A site that mixes charged side chains with hydrophobic ones poses a chemical problem: a binder has to cover the greasy atoms without stranding a charge away from water. Here such a site, made of loops and helices, lay on the DNA repair protein RadC from a Deltaproteobacteria bacterium, and the binder was a nanobody. All structures and outcomes below were computed, and none was measured in an assay.

Target sequence: MEETVQRETTAIEIVKIQMVRDGSIEYGNKPISRPQELAELGLKLLKNADREMFILVCLNAKNFVNCIHLVAIGALDRTVVTPREVLKAALMSNAASIAFIHNHPSNDPQPSPEDVSMTKTLQKCADLFQIRVLDHVIVADDGRYESFAEKKIL

Starting nanobody, numbered sequentially along the chain: QVQLQESGGGLVQAGGSLRLSCAASGRLSDIKNIGWFRQAPGKEREFVATVNWKYGNPVYADFVKGRFTLSRDNAKNMVYLQMNSLKPEDTAVYYCGAIETFYGLEDPNGYDYWGQGTQVTVSS

Predicted starting complex, target first:
């Protein structure tokens, strides 16, 4: 007789949140102490850079690298490089500091106005979570780089 | 354009306590961290502790081992170093430093501004 069964309860999912390893690179067991070292790390990841990439580096309180997240690969898409995607990885890694590394298709490391605006937005969001933004480094294939910290942008 | 002034040093017996203060003034908006360093005669300036100016969250040198506590009062633009269980080897001039980058927070050569220092002497 019952054409519908009205549920007294419903299932509420209990979930876990985890980071999963996606690979590794070799790097010295030392802190990031200057922009050149951050640029060197980026060059290891951007070898054969025929494409634009945006890299998040997560660091502990003493500026040792905890992990690296490749936020965007291929043409830089601002709908992919968002505060939500960046902070998700930073929070999951328990980062005390974060840094950004990217390259330009032109191989010119000079920051664009859009690069500056994006970086300032990410900094404001990280500040709300008390996560330091160490730097943003734009790298070229030949080792030239520009550091936002050295340019006083950050 | 940032000025730092330390105070609170003095003579104390081993096992005693001192509280050092660092008053900061000037253009503080560019400052990332304020830290304490120390220099004993004939030695180089050594990292003691540093704290994020905006958030807190202090970091300490390994030799501190819970004896010192670094805190800040941003309403008064003050940073404090509470030093407990002092030892004769803690005898040094203590310097407050301010840094405009998050690189080199434990490196005295990375700090942009310094106070004049305050003497801490721990007798045995």
């Amino acid at each position: 007789m019952e054409e519908t069964v009205q549920r007294e309860t419903t299932a509420i999912e209990i979930v876990k949140i985890q980071m999963v390893r996606d690979g590794s690179i070799e790097y010295g067991n030392k802190p990031i102490s200057r922009p050149q070292e951050l640029a060197e790390l980026g060059l290891k990841l951007l070898k054969n850079a025929d494409r634009e990439m945006f890299i998040l580096v997560c660091l502990n309180a003493k500026n040792f690298v905890n992990c690296i997240h490749l936020v965007a690969i291929g043409a830089l898409d601002r709908t992919v490089v968002t505060p939500r995607e960046v902070l998700k990885a930073a929070l999951m890694s328990n980062a005390a500091s974060i840094a950004f590394i990217h390259n330009h298709p032109s191989n010119d490391p000079q920051p664009s106005p859009e690069d500056v605006s994006m970086t300032k937005t990410l900094q404001k969001c990280a500040d709300l979570f008390q996560i330091r933004v160490l730097d943003h480094v734009i790298v070229a294939d030949d080792g030239r780089y520009e550091s936002f910290a050295e340019k006083k942008i950050l | 354009q940032v000025q730092l002034q330390e105070s609170g040093g003095g003579l104390v017996q081993a096992g005693g306590s001192l509280r050092l203060s660092c008053a900061a003034s000037g253009r503080l908006s560019d400052i990332k961290n304020i830290g304490w360093f120390r220099q004993a005669p004939g030695k180089e300036r050594e990292f003691v502790a540093t704290v994020n100016w905006k958030y807190g969250n202090p970091v300490y040198a390994d030799f501190v081992k819970g004896r010192f506590t670094l805190s800040r009062d941003n309403a008064k633009n003050m940073v404090y170093l509470q030093m407990n269980s002092l030892k004769p080897e803690d005898t040094a001039v203590y310097y407050c430093g301010a840094i405009e980058t998050f690189y080199g927070l434990e490196d005295p050569n990375g700090y942009d501004y310094w106070g004049q220092g305050t003497q801490v002497t721990v007798s045995s």

Round 1 made Y55F in CDR2 and E100L in CDR3. Binder Y55 had packed against target D127 and Q130 and hydrogen-bonded to D127, while binder E100 had a salt bridge with target K152. The predicted verdict was an improved binder, which became the current lead. F55 gave up the hydrogen bonds but extended its packing to target I131 and R132, and L100 only grazed K152. Broader ring packing may have outweighed the lost polar bonds, though neither mutation was tested alone.

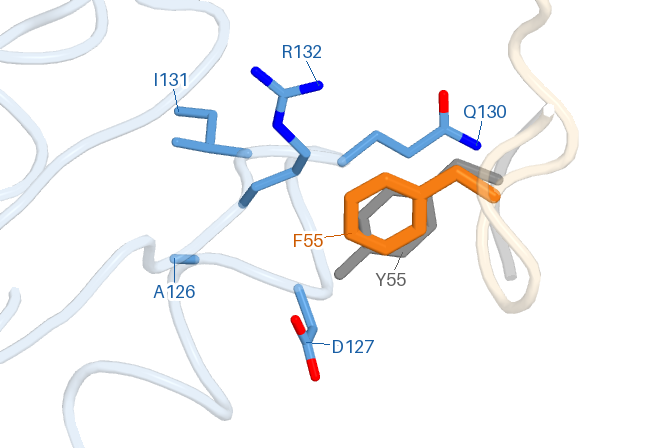
Y55F beside target D127, Q130, I131 and R132, with the old side chain gray, the new one orange and target residues blue. Throughout, dashed lines are the polar contacts of just the one model drawn; some don't hold up in repeat predictions, and the text doesn't count them.

Round 2 made F102A and Y103F in CDR3. Binder F102 had rested on target R132 and L134. Binder Y103 had lain against target I32, S33, R34, P35, L134 and D135, hydrogen-bonding to D135. The pair amounted to a predicted downgrade in binding and was dropped. A102 no longer reached L134, and F103 added target L38 but lost the D135 bond. Either the missing ring or the missing hydroxyl could have been responsible.

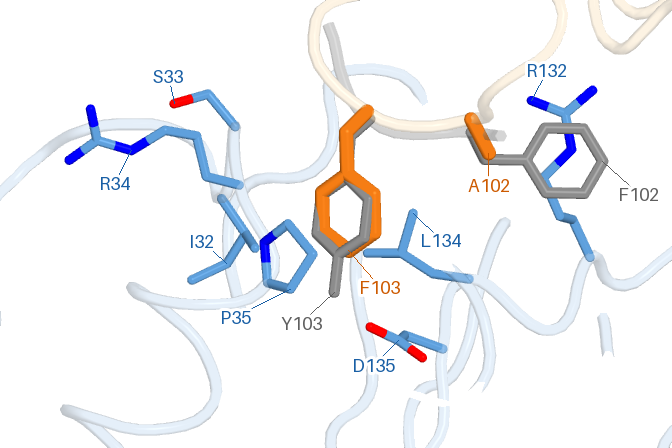
Y103F and F102A with target I32, S33, R34, P35, R132, L134 and D135.

Round 3 combined K54R, F55Y and F102D. Binder K54 had paired with target D127, F55 had covered target D127 and Q130 through R132, and F102 had packed on target R132 and L134. The set seemed to hurt predicted binding and was not kept. R54 retained the salt bridge, Y55 added a hydrogen bond to D127, and D102 formed a salt bridge with R132. The contacts did not explain the loss, though stripping water from polar groups may have cost more than the new bonds repaid.

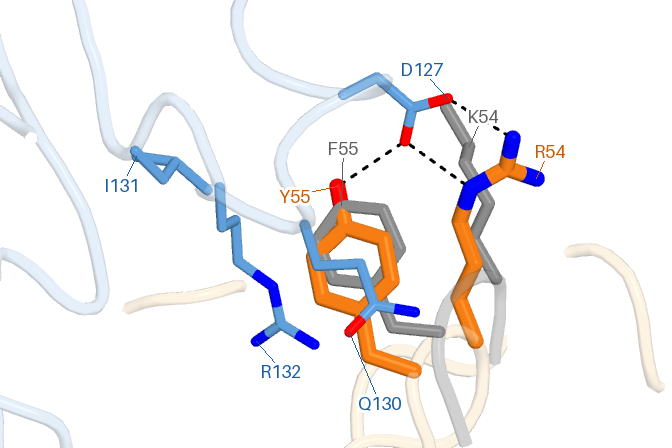
F55Y and K54R with target D127, Q130, I131 and R132.

Round 4 tried F55Y, N57Y and Y103V. Binder F55 had its ring against target Q130 and its neighbors, N57 had just brushed Q130, and Y103 had spanned target I32 through P35, L134 and D135. Compared with the current lead, the variant showed a large loss of predicted affinity and was discarded. It could not be placed reliably on the target. Valine, short and without a hydroxyl, probably could not replace the tyrosine's reach.

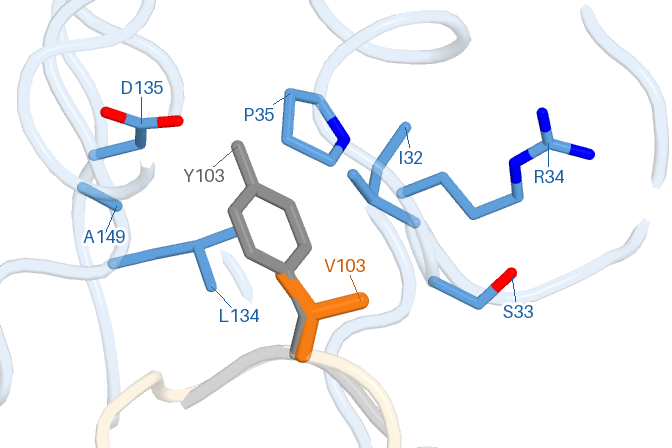
Y103V, laid onto the earlier design's pose, with target I32, S33, R34, P35, L134 and D135.

Round 5 made K54S and Y103I, replacing the binder's salt-bridge partner for target D127 and its ring beside target P35 and D135. The computed verdict was a badly impaired binder, so the lead stayed. No dependable pose emerged. Serine lacks the charge and isoleucine the flat, hydroxyl-tipped ring, so both ends of the interface may have loosened.

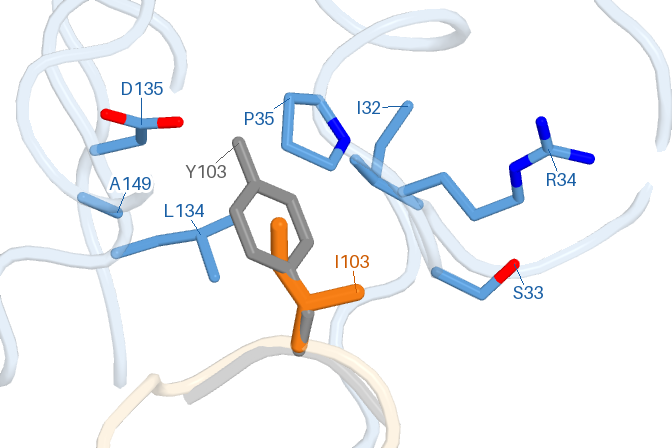
Y103I, laid onto the earlier design's pose, with target I32, S33, R34, P35, L134 and D135.

Round 6 introduced N52E in CDR2, with F102Y and G110D in CDR3. Binder N52 had grazed target R132, F102 had packed on target R132 and L134 with a backbone hydrogen bond to target N63, and G110 had no lasting contact. Together they were a predicted upgrade and became the current lead. E52 formed a salt bridge with R132, Y102 kept the old contacts, and D110 remained out of steady contact. Binder V59 settled against target A61 and K62, and binder D62 replaced binder E106 as that lysine's partner. Charge pairing with R132 was a plausible contributor, but it was not isolated.

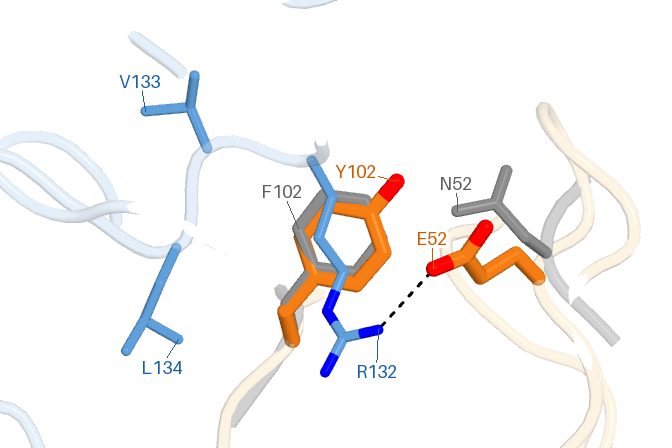
F102Y and N52E with target R132, V133 and L134.

Round 7 made G104S and L105Y in CDR3. Binder G104 had lightly touched target S33, and L105 had skimmed target N63 and R132. The pair appeared to hurt predicted binding severely and was set aside. S104 made no steady contact, Y105 only grazed target A61 and R132, and binder V59 and D62 lost their hold on the target. Added bulk in the loop may have shifted the whole nanobody.

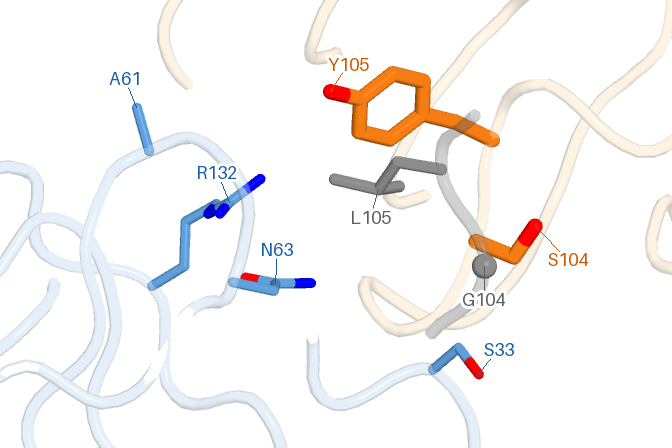
L105Y and G104S with target S33, A61, N63 and R132.

Round 8 paired Y102D with L105Y. Binder Y102 had packed on target R132 and L134, and L105 had been at the fringe of target N63 and R132. Against the current lead, predicted affinity fell sharply, and neither mutation was kept. D102 gained a salt bridge to R132 but left L134, while Y105 hydrogen-bonded to the backbone of target A61. As in round 3, an aspartate pairing with R132 did not seem to make up for a ring.

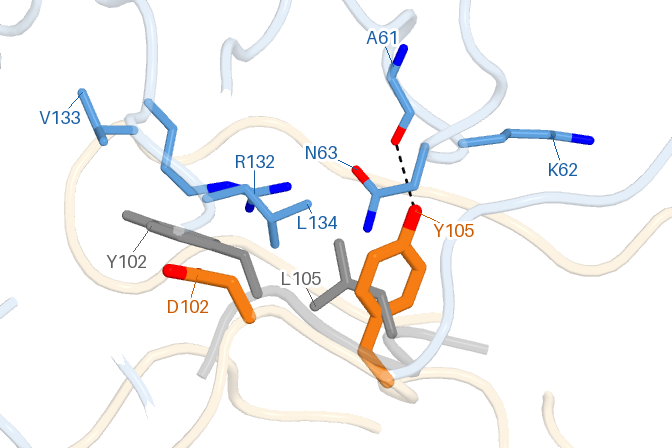
Y102D and L105Y with target A61, K62, N63, R132 and L134.

Round 9 made F55L, Y103A and G104H. Binder F55 had covered the target patch around Q130, Y103 had bridged target P35, L134 and D135, and G104 had brushed target S33. The prediction was a greatly impaired binder, which was rejected. Its placement was too uncertain to read contacts. Removing both rings probably took away much of the packing, and histidine may have crowded the loop.

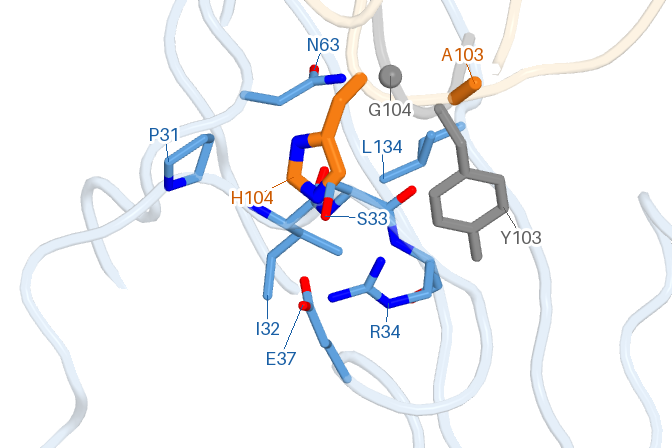
Y103A and G104H, laid onto the earlier design's pose, with target I32, S33, R34, N63 and L134.

Round 10 made K32R in CDR1, with L100E and D107L in CDR3. Binder K32 had only grazed target L154, and neither L100 nor D107 had a steady partner. This was a predicted upgrade, and it became the current lead. Binder R32 packed on target R132 and L134, hydrogen-bonding to R132 through its own backbone and also to the backbone of L134, despite the like charge nearby. E100 regained target K152, which binder T101 also bonded, while L107 just touched target S33. Binder Y102 moved over to target R34, P35 and E150. Arginine's long, flat-ended side chain may have taken over the surface Y102 left, although the credit belonged to all three mutations.

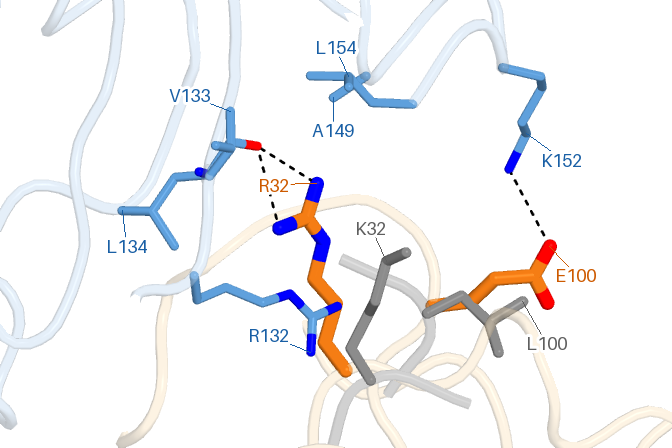
K32R and L100E with target R132, L134, K152 and L154.

Round 11 tried F55Y, P58T in CDR2, and Y102F. Binder F55 had packed from target D127 to R132, P58 had no stable contact, and Y102 had rested on target R34 and P35 while hydrogen-bonding to target E150. The set seemed very harmful to modelled binding and was dropped. Y55 bonded to D127 and T58 grazed target A61. F102 swung back to target N63 and R132, and binder R32 lost its hydrogen bonds. In this lead, the hydroxyl at 102 may have held the ring clear of R32's site.

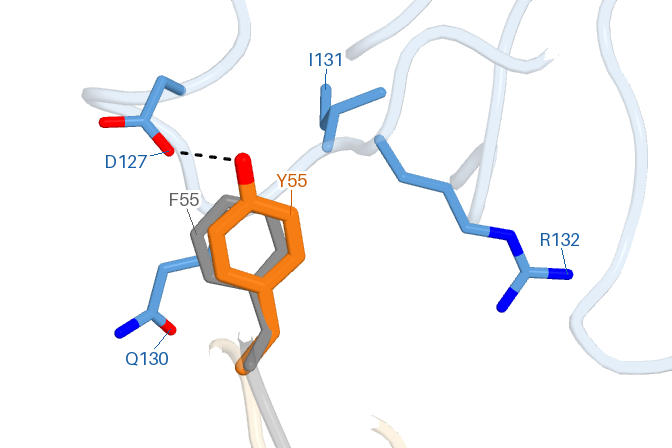
F55Y with target D127, Q130, I131 and R132.

Round 12 made T101R, Y102F and D110V. In the lead, binder T101 had hydrogen-bonded to target K152, Y102 had bonded to target E150, and D110 had acquired a salt bridge with target R34. Relative to that lead, the variant lost much predicted affinity and was abandoned. No trustworthy pose was found. Each mutation threatened a polar link, and arginine would have put a positive charge near K152.

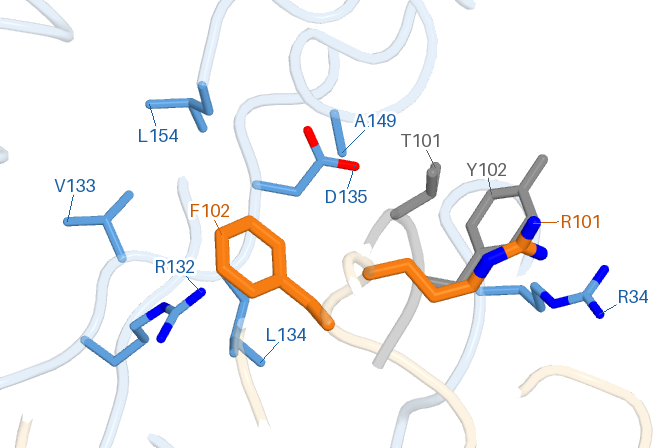
Y102F and T101R, laid onto the earlier design's pose, with target R34, R132, L134 and D135.

Round 13 combined K54R, F55Y and Y102D. Binder K54 and F55 had both contacted target D127, and Y102 had lain against target R34, P35 and E150. The computed verdict was a heavily impaired binder, leaving the lead unchanged. R54 and Y55 both bonded to D127, but D102 moved to target N63 and L134. Binder R32 lost its hydrogen bonds and E100 its salt bridge, suggesting again that the arrangement relied on Y102.

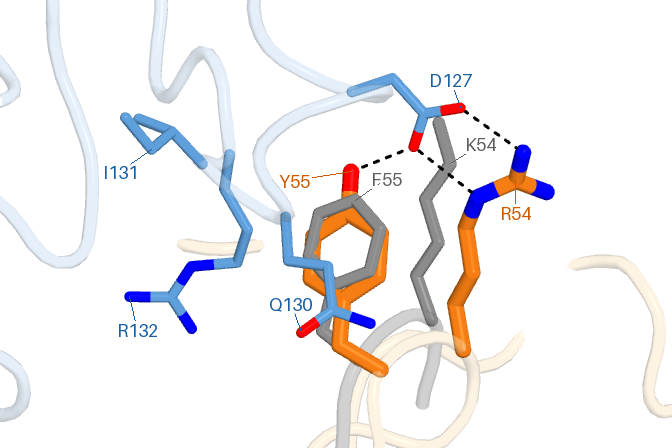
F55Y and K54R beside target D127, Q130, I131 and R132.

Round 14 made F55Y, Y103F and G104L. Binder F55 had packed around target Q130. Y103 had bonded to target D135 through its side chain and to target S33 and N63 through its backbone, and G104 had a backbone bond to S33. The trio was a steep predicted downgrade and was not retained. The complex had no convincing pose. Because Y103F had kept a pose in round 2, albeit in an earlier lead, crowding by leucine near S33 was a reasonable suspect.

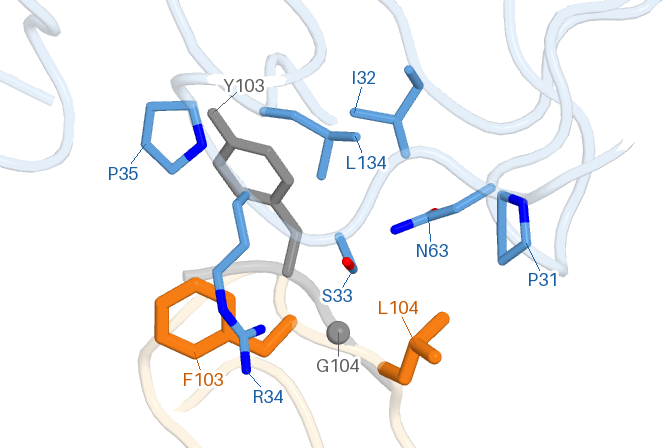
Y103F and G104L with target I32, S33, R34, P35, N63 and L134.

Round 15 made E52N, F55Y and Y102N. Binder E52 by then only grazed target R132, F55 still packed against that arginine and its neighbors, and Y102 held target R34, P35 and E150. These mutations seemed to damage predicted binding greatly and were discarded. The binding geometry was left unresolved. Asparagine at 102 probably could not supply both the ring packing and the reach to E150.

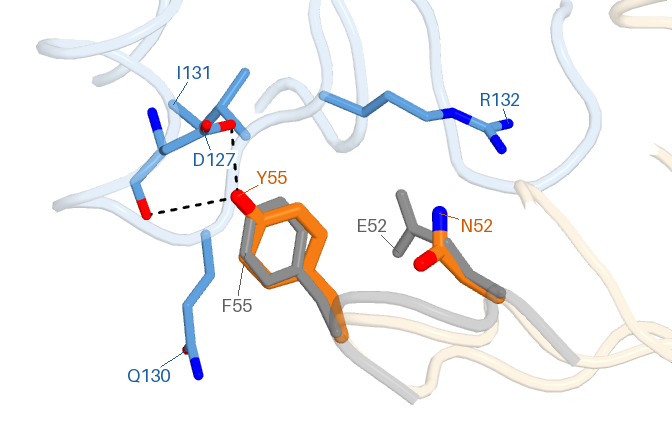
F55Y and E52N with target D127, Q130, I131 and R132.

The best design was the round 10 lead, carrying K32R, N52E, Y55F, F102Y, D107L and G110D, with E100 restored. It was predicted to bind far better than the start, with a confidently modelled interface.

Final sequence: QVQLQESGGGLVQAGGSLRLSCAASGRLSDIRNIGWFRQAPGKEREFVATVEWKFGNPVYADFVKGRFTLSRDNAKNMVYLQMNSLKPEDTAVYYCGAIETYYGLELPNDYDYWGQGTQVTVSS

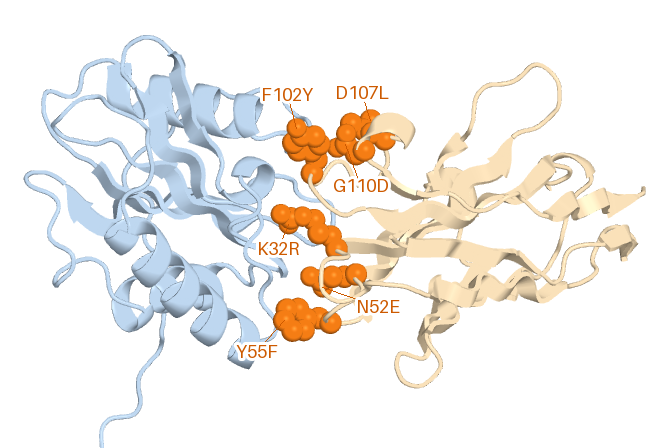
The final complex, with the target pale blue, the binder pale orange and side chains that differ from the start as orange spheres.

The predictions favored an aromatic core edged with paired charges. Binder Y103 was central, packing on target I32 through P35, L38 and L134 and giving its hydroxyl to D135. Binder 102 favored tyrosine against target R34, P35 and E150, binder 55 phenylalanine across target D127 and Q130 through R132, and binder 32 arginine along target R132 and L134. At the edges, binder K54, D62, E100 and D110 met target D127, K62, K152 and R34, respectively, though an earlier lead had advanced while losing the E100 pair.

The predictions disfavored variants with small or aliphatic residues at binder 103, aspartate at 102, anything larger than glycine at 104, or tyrosine at 55 or 105. These mutations always came with others, so each warning remained an inference. Across the rounds, an added hydrogen bond or salt bridge was no guarantee of better predicted binding, especially when it came at the price of a ring.